# Mutations in a minibinder against Clostridium ribose-5-phosphate isomerase

The target is ribose-5-phosphate isomerase from Clostridium.

Target sequence: MKQDALDDLLEFVLGINGMSLEDMVDFLRKKENLYMLILIMKDYHFLHDKRVKEILGEHNKNINSTLRKAEEKILINSSFREKYFRIDEKIKKII

Starting binder sequence: MEEELEEILELFDRSLELLDKGPDYSPEEGAKNALFMARKVRRGLRRISEEALRLKERVVELGFRYYQSKDPEERERIAEEIREALREMARQ

A model of the two together, with the target as the first chain:
Amino acid sequence: MKQDALDDLLEFVLGINGMSLEDMVDFLRKKENLYMLILIMKDYHFLHDKRVKEILGEHNKNINSTLRKAEEKILINSSFREKYFRIDEKIKKII
Amino acid sequence: MEEELEEILELFDRSLELLDKGPDYSPEEGAKNALFMARKVRRGLRRISEEALRLKERVVELGFRYYQSKDPEERERIAEEIREALREMARQ
Repeated sequence: MKQDALDDLLEFVLGINGMSLEDMVDFLRKKENLYMLILIMKDYHFLHDKRVKEILGEHNKNINSTLRKAEEKILINSSFREKYFRIDEKIKKII
Repeated sequence: MEEELEEILELFDRSLELLDKGPDYSPEEGAKNALFMARKVRRGLRRISEEALRLKERVVELGFRYYQSKDPEERERIAEEIREALREMARQ
């Protein structure tokens, strides 16, 4: 159940399942994508999952500071906040 | 819910600090910020009572009033009302 939920999140909500490692690195180089991933994974308690750590790669070194920056962006950027809510609503339909 | 609530309240306190420093905040942004906090509390609820919906509306109204006010003491009282409403929501 929990394993299936993470697979569904990565594939259907975030659209990153099936990416090559190279494409994943490029995807996460964009801060909006990195911040969204970290916020969602924290909210659903997946930040410590082995697969999520592999996806985050080098970003794990500063996960706490990155999380604080992501939280700042969602608190002050309404467009980013609305995207988060749209993703969260999709997740509720799966989980 | 207690751990999630404490995180939400900390996030709320940070939001007040960030929005107070921002040059473009408004009562409408205060309402949106409060709505965001209320939605995070609601996400943790198993069912959505009429009281929880009423508290959400109150939190949003209080967020608007927070940034409408120019009085630091009134702002602090409103912030505490928001915290208490979020706590009450979490009890639903």

All structures and binding effects described here are computed, not measured.

## Glu7 to Asp and Phe36 to Tyr

After Glu7 to Asp and Phe36 to Tyr, predicted binding is on par with that of the starting design, which remains the incumbent. In the binder's first helix, the shorter Asp7 loses the salt bridge to target Lys42. In the second helix, Tyr36 still rests against target Ile74, Tyr84 and Phe85 but leaves Arg81. New contacts elsewhere, including a hydrogen bond from binder Tyr25 to the backbone of target Leu75, may offset these losses.

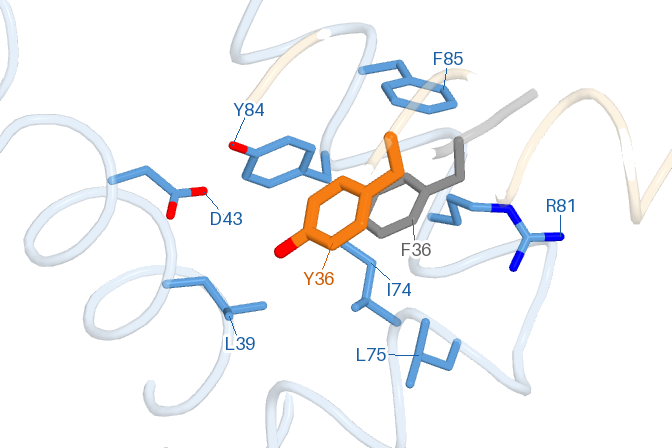
Phe36 to Tyr, with the old side chain gray, the new one orange, and target residues including Ile74, Arg81, Tyr84 and Phe85 blue. Dashes in these pictures mark polar contacts in a single prediction; the text goes by what most predictions agree on, which may be fewer bonds.

## Glu7 to Asp and Lys40 to Tyr

With Glu7 to Asp and Lys40 to Tyr, the binder is predicted to bind less readily, and the incumbent stays. The original residues form salt bridges with target Lys42 and Asp43, respectively. Disrupting both pairings could account for the decline, but the variant cannot be placed reliably on the target, so its contacts are unknown.

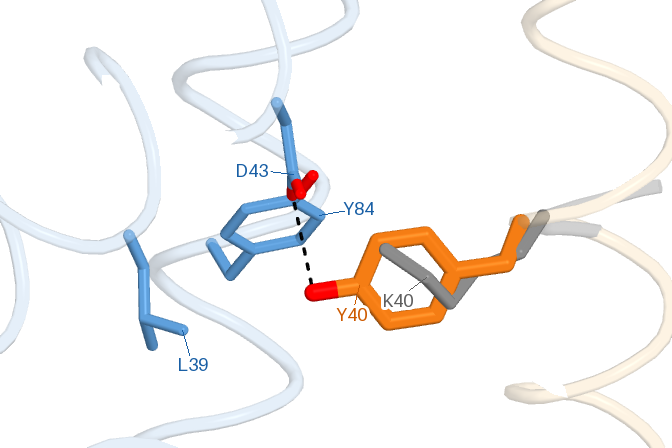
Lys40 to Tyr, shown with target Leu39, Asp43 and Tyr84.

## Glu29 to Asp and Phe36 to Tyr

Glu29 to Asp with Phe36 to Tyr is expected to benefit binding, and this variant becomes the incumbent. Asp29, in the second helix, keeps the salt bridge to target Arg81 with a shorter, less flexible side chain. Tyr36 stays against target Ile74 and Tyr84, leaves Arg81 and Phe85, and hydrogen-bonds to Asp43. Binder Lys32 now lies against target Arg81 and Phe85, while binder Asn33 bonds to the target backbone at Leu75. The earlier tie involving Tyr36 hints that Asp29 matters, although neither variant isolates it.

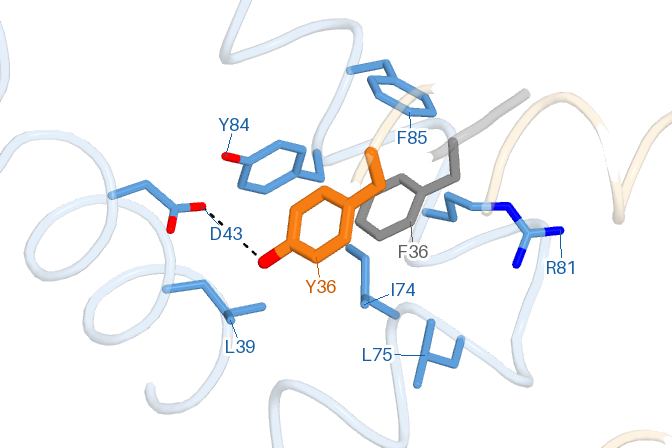
Phe36 to Tyr among target Asp43, Ile74, Arg81, Tyr84 and Phe85.

## Tyr25 to Phe and Asn33 to Gln

When Tyr25 to Phe and Asn33 to Gln are set against the incumbent, the predicted advantage lies with the incumbent. In the loop between the first two helices, Phe25 still touches target Ile76 but has no hydroxyl to offer the Leu75 backbone. Gln33 keeps its own bond to that backbone, yet loses the snug fit against target Leu75 and the hydrogen bond to Arg81. The shorter amide may suit this site better, though the two mutations are not separated.

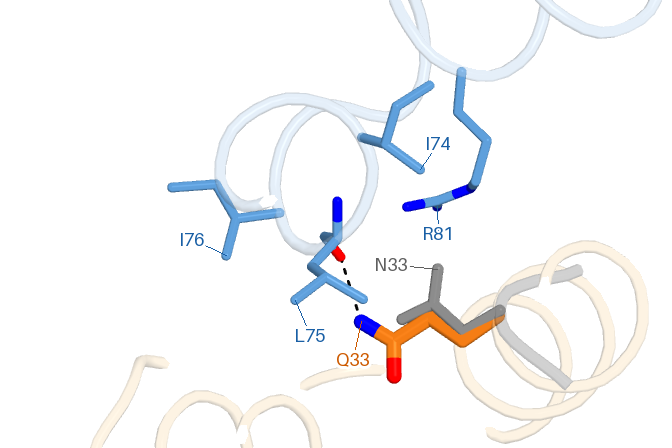
Asn33 to Gln beside target Ile74, Leu75, Ile76 and Arg81.

## Gly22 to Arg

Computed binding after Gly22 to Arg is better than the incumbent's, and the mutation is carried forward. The loop glycine has no lasting contact with the target, whereas arginine reaches target Ile76, which binder Tyr25 ceases to touch. Arginine's long hydrocarbon stem can cover a nonpolar side chain, a plausible source of the gain.

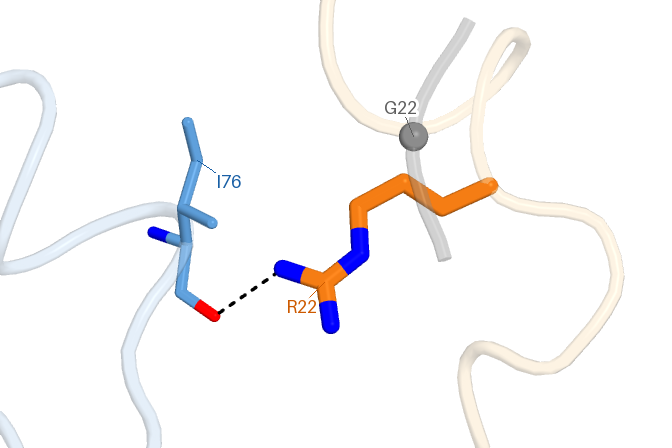
Gly22 to Arg next to target Ile76.

## Asp29 to Glu and Met37 to Ile

Carrying Asp29 to Glu and Met37 to Ile, the binder is predicted to bind far less readily, so neither is kept. Position 29 still pairs with target Arg81, and position 37 only grazes target Leu75 either way. The losses are nearby: binder Lys32 leaves target Arg81 and Phe85, and binder Tyr36 loses its bond to target Asp43. The longer acid or the β-branched isoleucine may shift how the second helix sits.

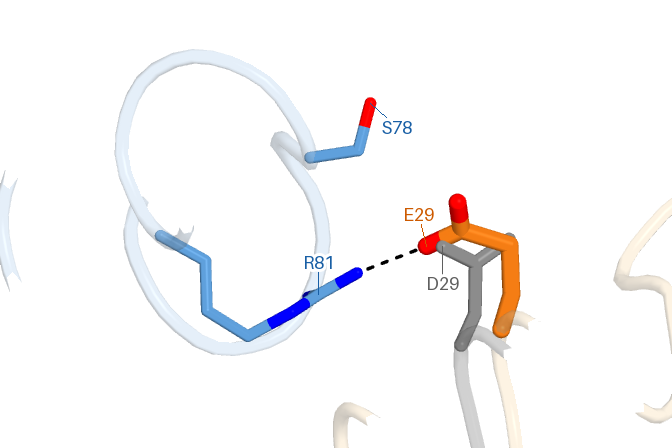
Asp29 to Glu with target Ser78 and Arg81.

## Arg43 to Asn

Arg43 to Asn is expected to be highly detrimental to binding and is set aside. From the second helix, binder Arg43 lies along target Asp43 and Tyr44, forms salt bridges with Asp43 and Asp88, and hydrogen-bonds to Tyr84. Asparagine trades all of this for a hydrogen bond to target Lys92, and binder Tyr36 also loses its hydrogen bond. A short polar side chain seems unable to cover this patch.

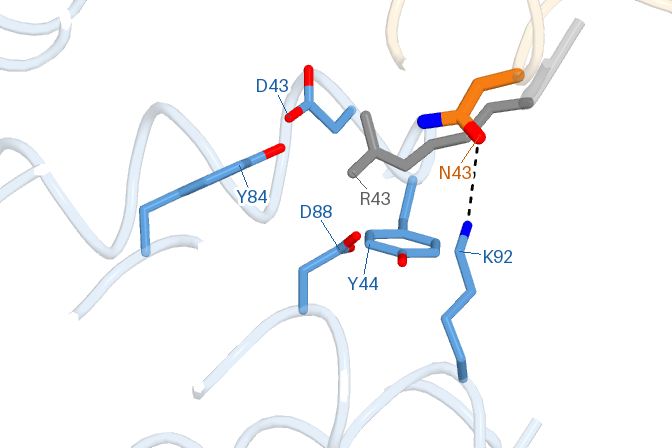
Arg43 to Asn amid target Asp43, Tyr44, Tyr84, Asp88 and Lys92.

## Arg22 to Leu and Arg42 to Tyr

Against Arg22 to Leu with Arg42 to Tyr, the incumbent holds the modelled advantage. Leu22 maintains contact with target Ile76. In the second helix, Tyr42 replaces a like-charge approach to target Lys92 with a hydrogen bond, while binder Tyr36 loses its bond to target Asp43. These exchanges look fairly benign and do not clearly explain the decline.

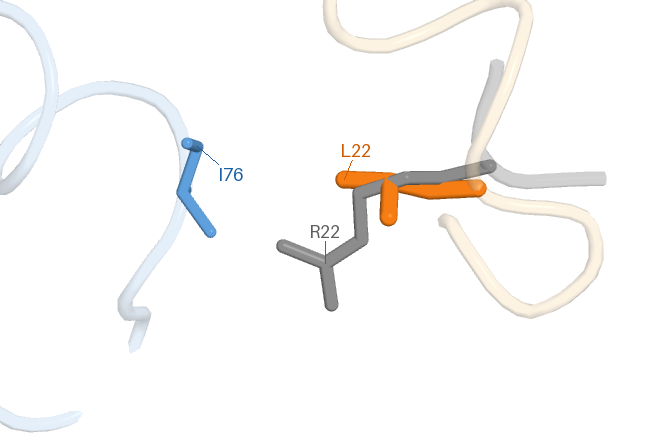
Arg22 to Leu next to target Ile76.

## Ala34 to Asn and Lys56 to Glu

After Ala34 to Asn and Lys56 to Glu, predicted binding exceeds the incumbent's, and both mutations are adopted. The positions lie in the second and third helices, and neither holds a contact with the target before or after. Binder Leu19 gains contact with target Leu75, while binder Arg39 lets go of target Phe85 and Asp88. The contacts leave the gain unexplained.

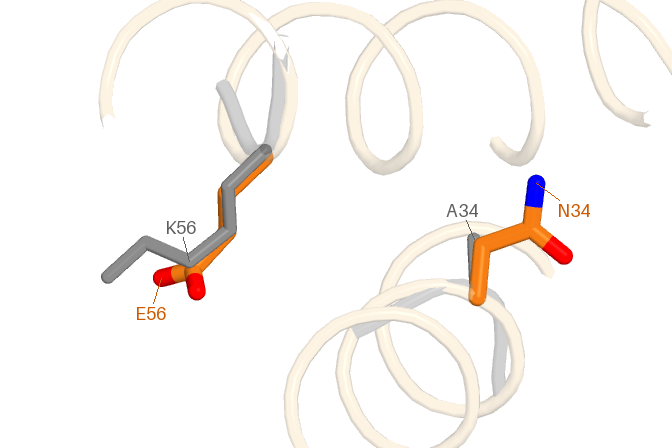
Ala34 to Asn and Lys56 to Glu, with no target residue near enough to draw.

## Lys32 to Glu and Leu35 to Met

With Lys32 to Glu and Leu35 to Met in its second helix, the binder is computed to bind much as before, and the incumbent stands. Glu32 stays against target Arg81 and adds a salt bridge to it, but also approaches the negative Glu82, so attraction and repulsion may cancel. Met35 covers target Phe85 as leucine does.

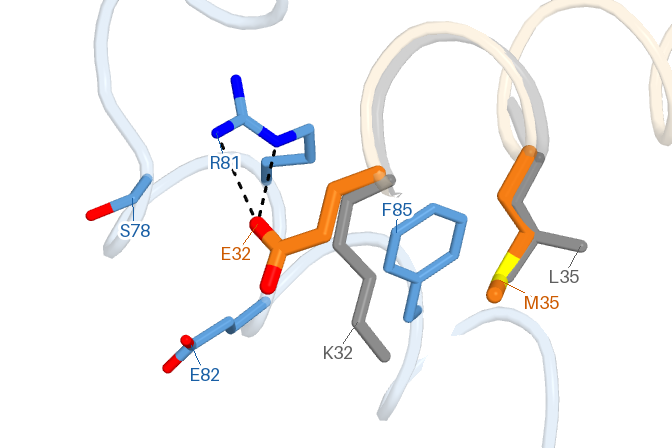
Lys32 to Glu and Leu35 to Met facing target Ser78, Arg81, Glu82 and Phe85.

## Gly44 to Tyr

Gly44 to Tyr is predicted to harm binding and is not retained. Glycine at this second-helix position makes no persistent target contact, whereas tyrosine meets His45 in a target loop. Accommodating the bulky ring may cost more than the added contact returns.

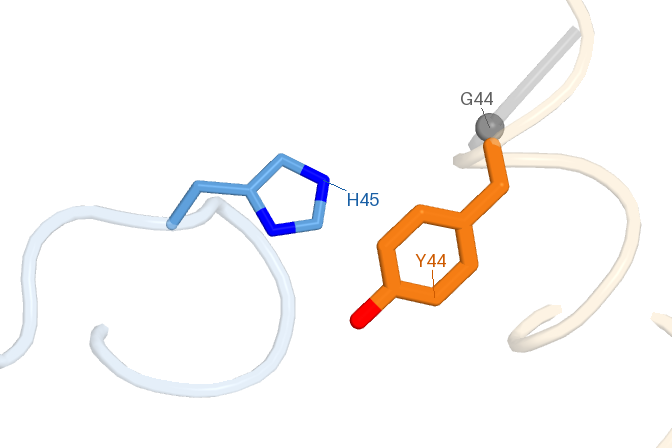
Gly44 to Tyr beside target His45.

## Tyr25 to Phe and Lys32 to Arg

For Tyr25 to Phe with Lys32 to Arg, the computed advantage goes to the variant, which becomes the incumbent. Phe25 gives up the bond to the target's Leu75 backbone and only brushes Leu75 and Ile76. Arg32 keeps lysine's contact with target Arg81, extends onto Phe85 and forms a salt bridge with Glu82. Binder Leu11 takes over from Leu19 in touching target Leu75, and binder Arg22 regains target Ile76. Arginine's broad, flat charged group suits adjacent aromatic and acidic residues, making Arg32 a plausible but unproven cause.

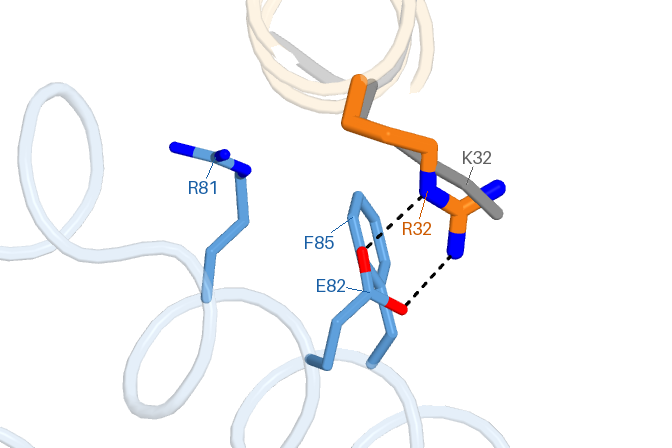
Lys32 to Arg with target Arg81, Glu82 and Phe85.

## Asp29 to Glu and Arg32 to Lys

Modelled binding after Asp29 to Glu and Arg32 to Lys is worse than the incumbent's, and both reversions are dropped. The salt bridges to target Arg81 and Glu82 survive, but Lys32 lacks arginine's contact with target Phe85. Since the charges are unchanged, side-chain shape appears to matter at one or both positions.

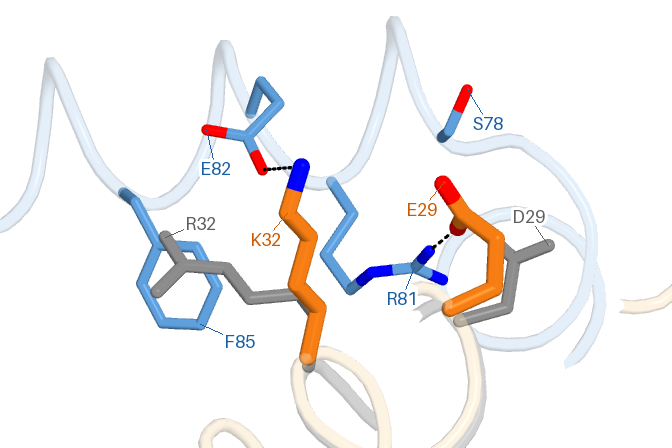
Arg32 to Lys and Asp29 to Glu opposite target Ser78, Arg81, Glu82 and Phe85.

## Arg22 to Glu and Arg43 to Val

Given Arg22 to Glu and Arg43 to Val, the binder is expected to bind far less readily, leaving the incumbent in place. Glu22 loses hold of target Ile76. Val43 abandons target Asp43, Tyr44 and Asp88 and merely skims Lys92. The result echoes that of the short asparagine at binder position 43, though Glu22 may share the blame.

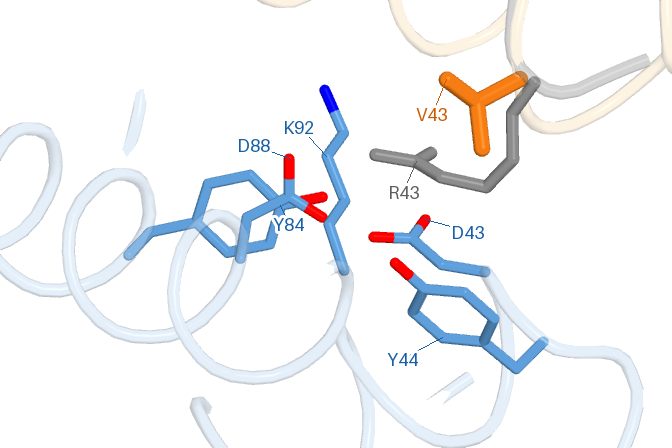
Arg43 to Val amid target Asp43, Tyr44, Tyr84, Asp88 and Lys92.

## Arg14 to Asn

Arg14 to Asn is predicted to be neutral for binding and is not adopted. In the first helix, Arg14 pairs with target Glu72 but also sits near the positive Arg68. Asparagine engages neither, so an attraction and a repulsion disappear together, perhaps in balance. Elsewhere, new salt bridges accompany the loss of binder Arg22's contact and Tyr36's hydrogen bond.

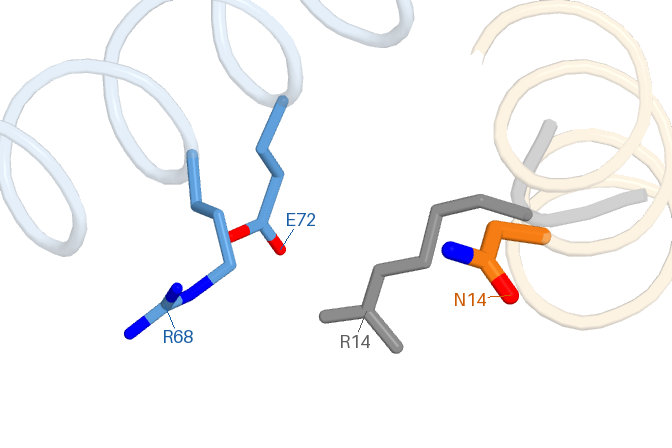
Arg14 to Asn near target Arg68 and Glu72.

## Arg43 to Met

Arg43 to Met against the incumbent is a predicted tie, so arginine stays. Methionine forfeits the salt bridge to target Asp88 but still lies along target Asp43 and Tyr44. Taken with the asparagine and valine variants, this suggests that reach and surface coverage matter more here than charge.

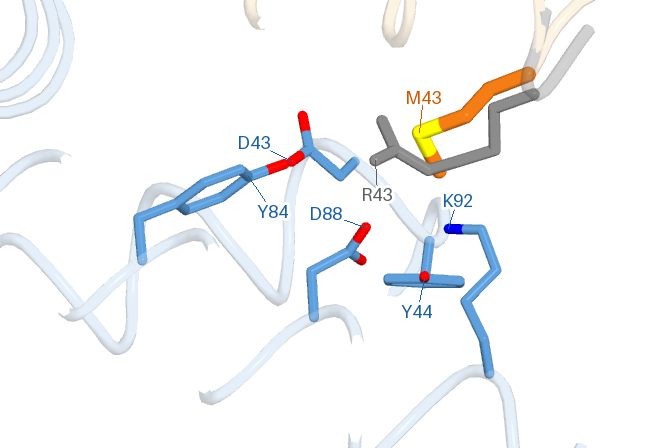
Arg43 to Met amid target Asp43, Tyr44, Tyr84, Asp88 and Lys92.

## Asn34 to Leu and Glu56 to Phe

After Asn34 to Leu and Glu56 to Phe, computed binding falls below that of the incumbent, which is retained. Neither position engages the target steadily in either form. Binder Tyr36 and Arg39 gain contact with target Phe85, while binder Arg22 leaves target Ile76. These shifts offer no clear explanation, and the hydrophobic replacements may act through the binder's own fold.

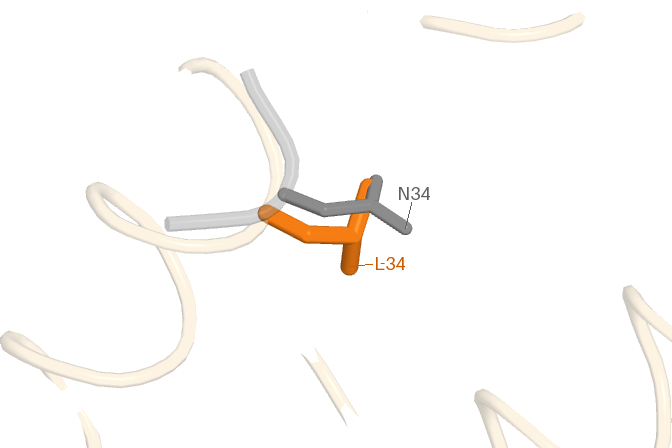
Asn34 to Leu, with no target residue close enough to show.

## Tyr36 to Phe

With Tyr36 to Phe alone, the binder is predicted to bind as before, and tyrosine remains. The ring still rests against target Ile74 and Tyr84 but cannot hydrogen-bond to Asp43. The hydroxyl thus appears dispensable, perhaps because binder Lys40 and Arg43 gain salt bridges to target Glu71 and Asp43, respectively. Its lost bond is therefore unlikely to explain the earlier declines alone.

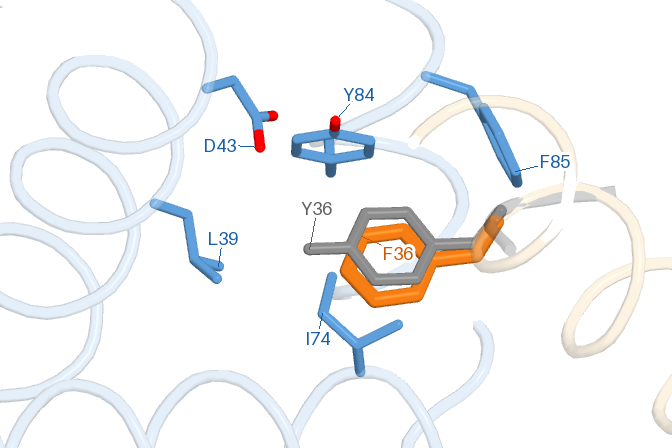
Tyr36 to Phe among target Leu39, Asp43, Ile74, Tyr84 and Phe85.

## Pro23 to Glu

Pro23 to Glu is expected to be neutral for binding, and the incumbent is unchanged. Neither residue at this loop position holds a target contact, which probably explains the tolerance. Other contacts shift both ways, with binder Leu19 meeting target Leu75 and binder Arg32 leaving target Arg81, for example.

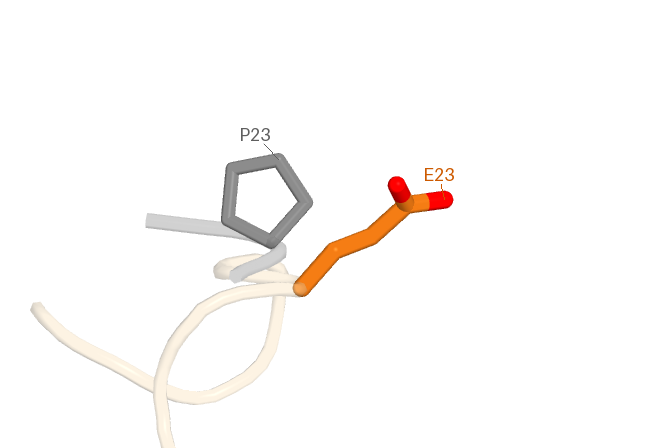
Pro23 to Glu, with no target residue within drawing range.

## What the target wants from a binder

The best design overall carries Gly22 to Arg, Tyr25 to Phe, Glu29 to Asp, Lys32 to Arg, Ala34 to Asn, Phe36 to Tyr and Lys56 to Glu. Its predicted binding is far better than the starting design's, and its interface is modelled with confidence.

Final binder sequence: MEEELEEILELFDRSLELLDKRPDFSPEDGARNNLYMARKVRRGLRRISEEALRLEERVVELGFRYYQSKDPEERERIAEEIREALREMARQ

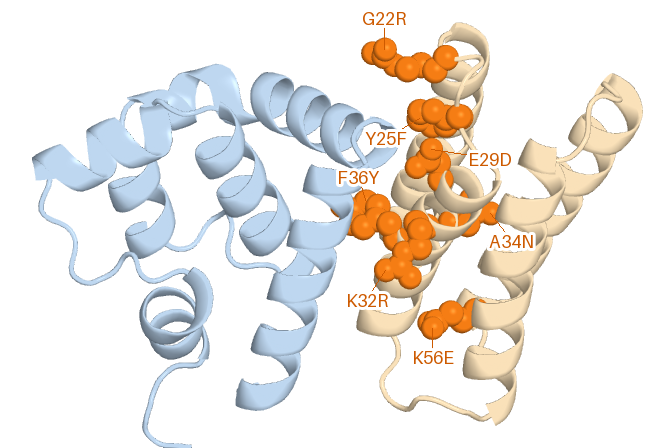
The final complex, with the target pale blue, the binder pale orange, and side chains that differ from the start as orange spheres.

The predictions favor an interface carried by the binder's second helix. Position 36 suits an aromatic ring, Tyr or Phe, against target Ile74 and Tyr84. Position 43 calls for a long side chain, Arg or Met, across target Asp43 and Tyr44. On the evidence of paired mutations, the preferred neighbors are Asp29 opposite target Arg81, Arg32 spanning target Arg81, Glu82 and Phe85, Asn33 at the target's Leu75 backbone, and Lys40 opposite target Asp43. Leu or Met at position 35 can cover target Phe85. Outside this helix, Arg22 is favored over glycine beside target Ile76, while binder Leu11 and Ser15 flank target Leu75.

The predictions disfavor short side chains at binder position 43, tyrosine at 44, and a hydrophobic pair in place of Asn34 and Glu56. They also caution against lengthening Asp29 or Asn33, since preserving a charge or an amide need not preserve the fit.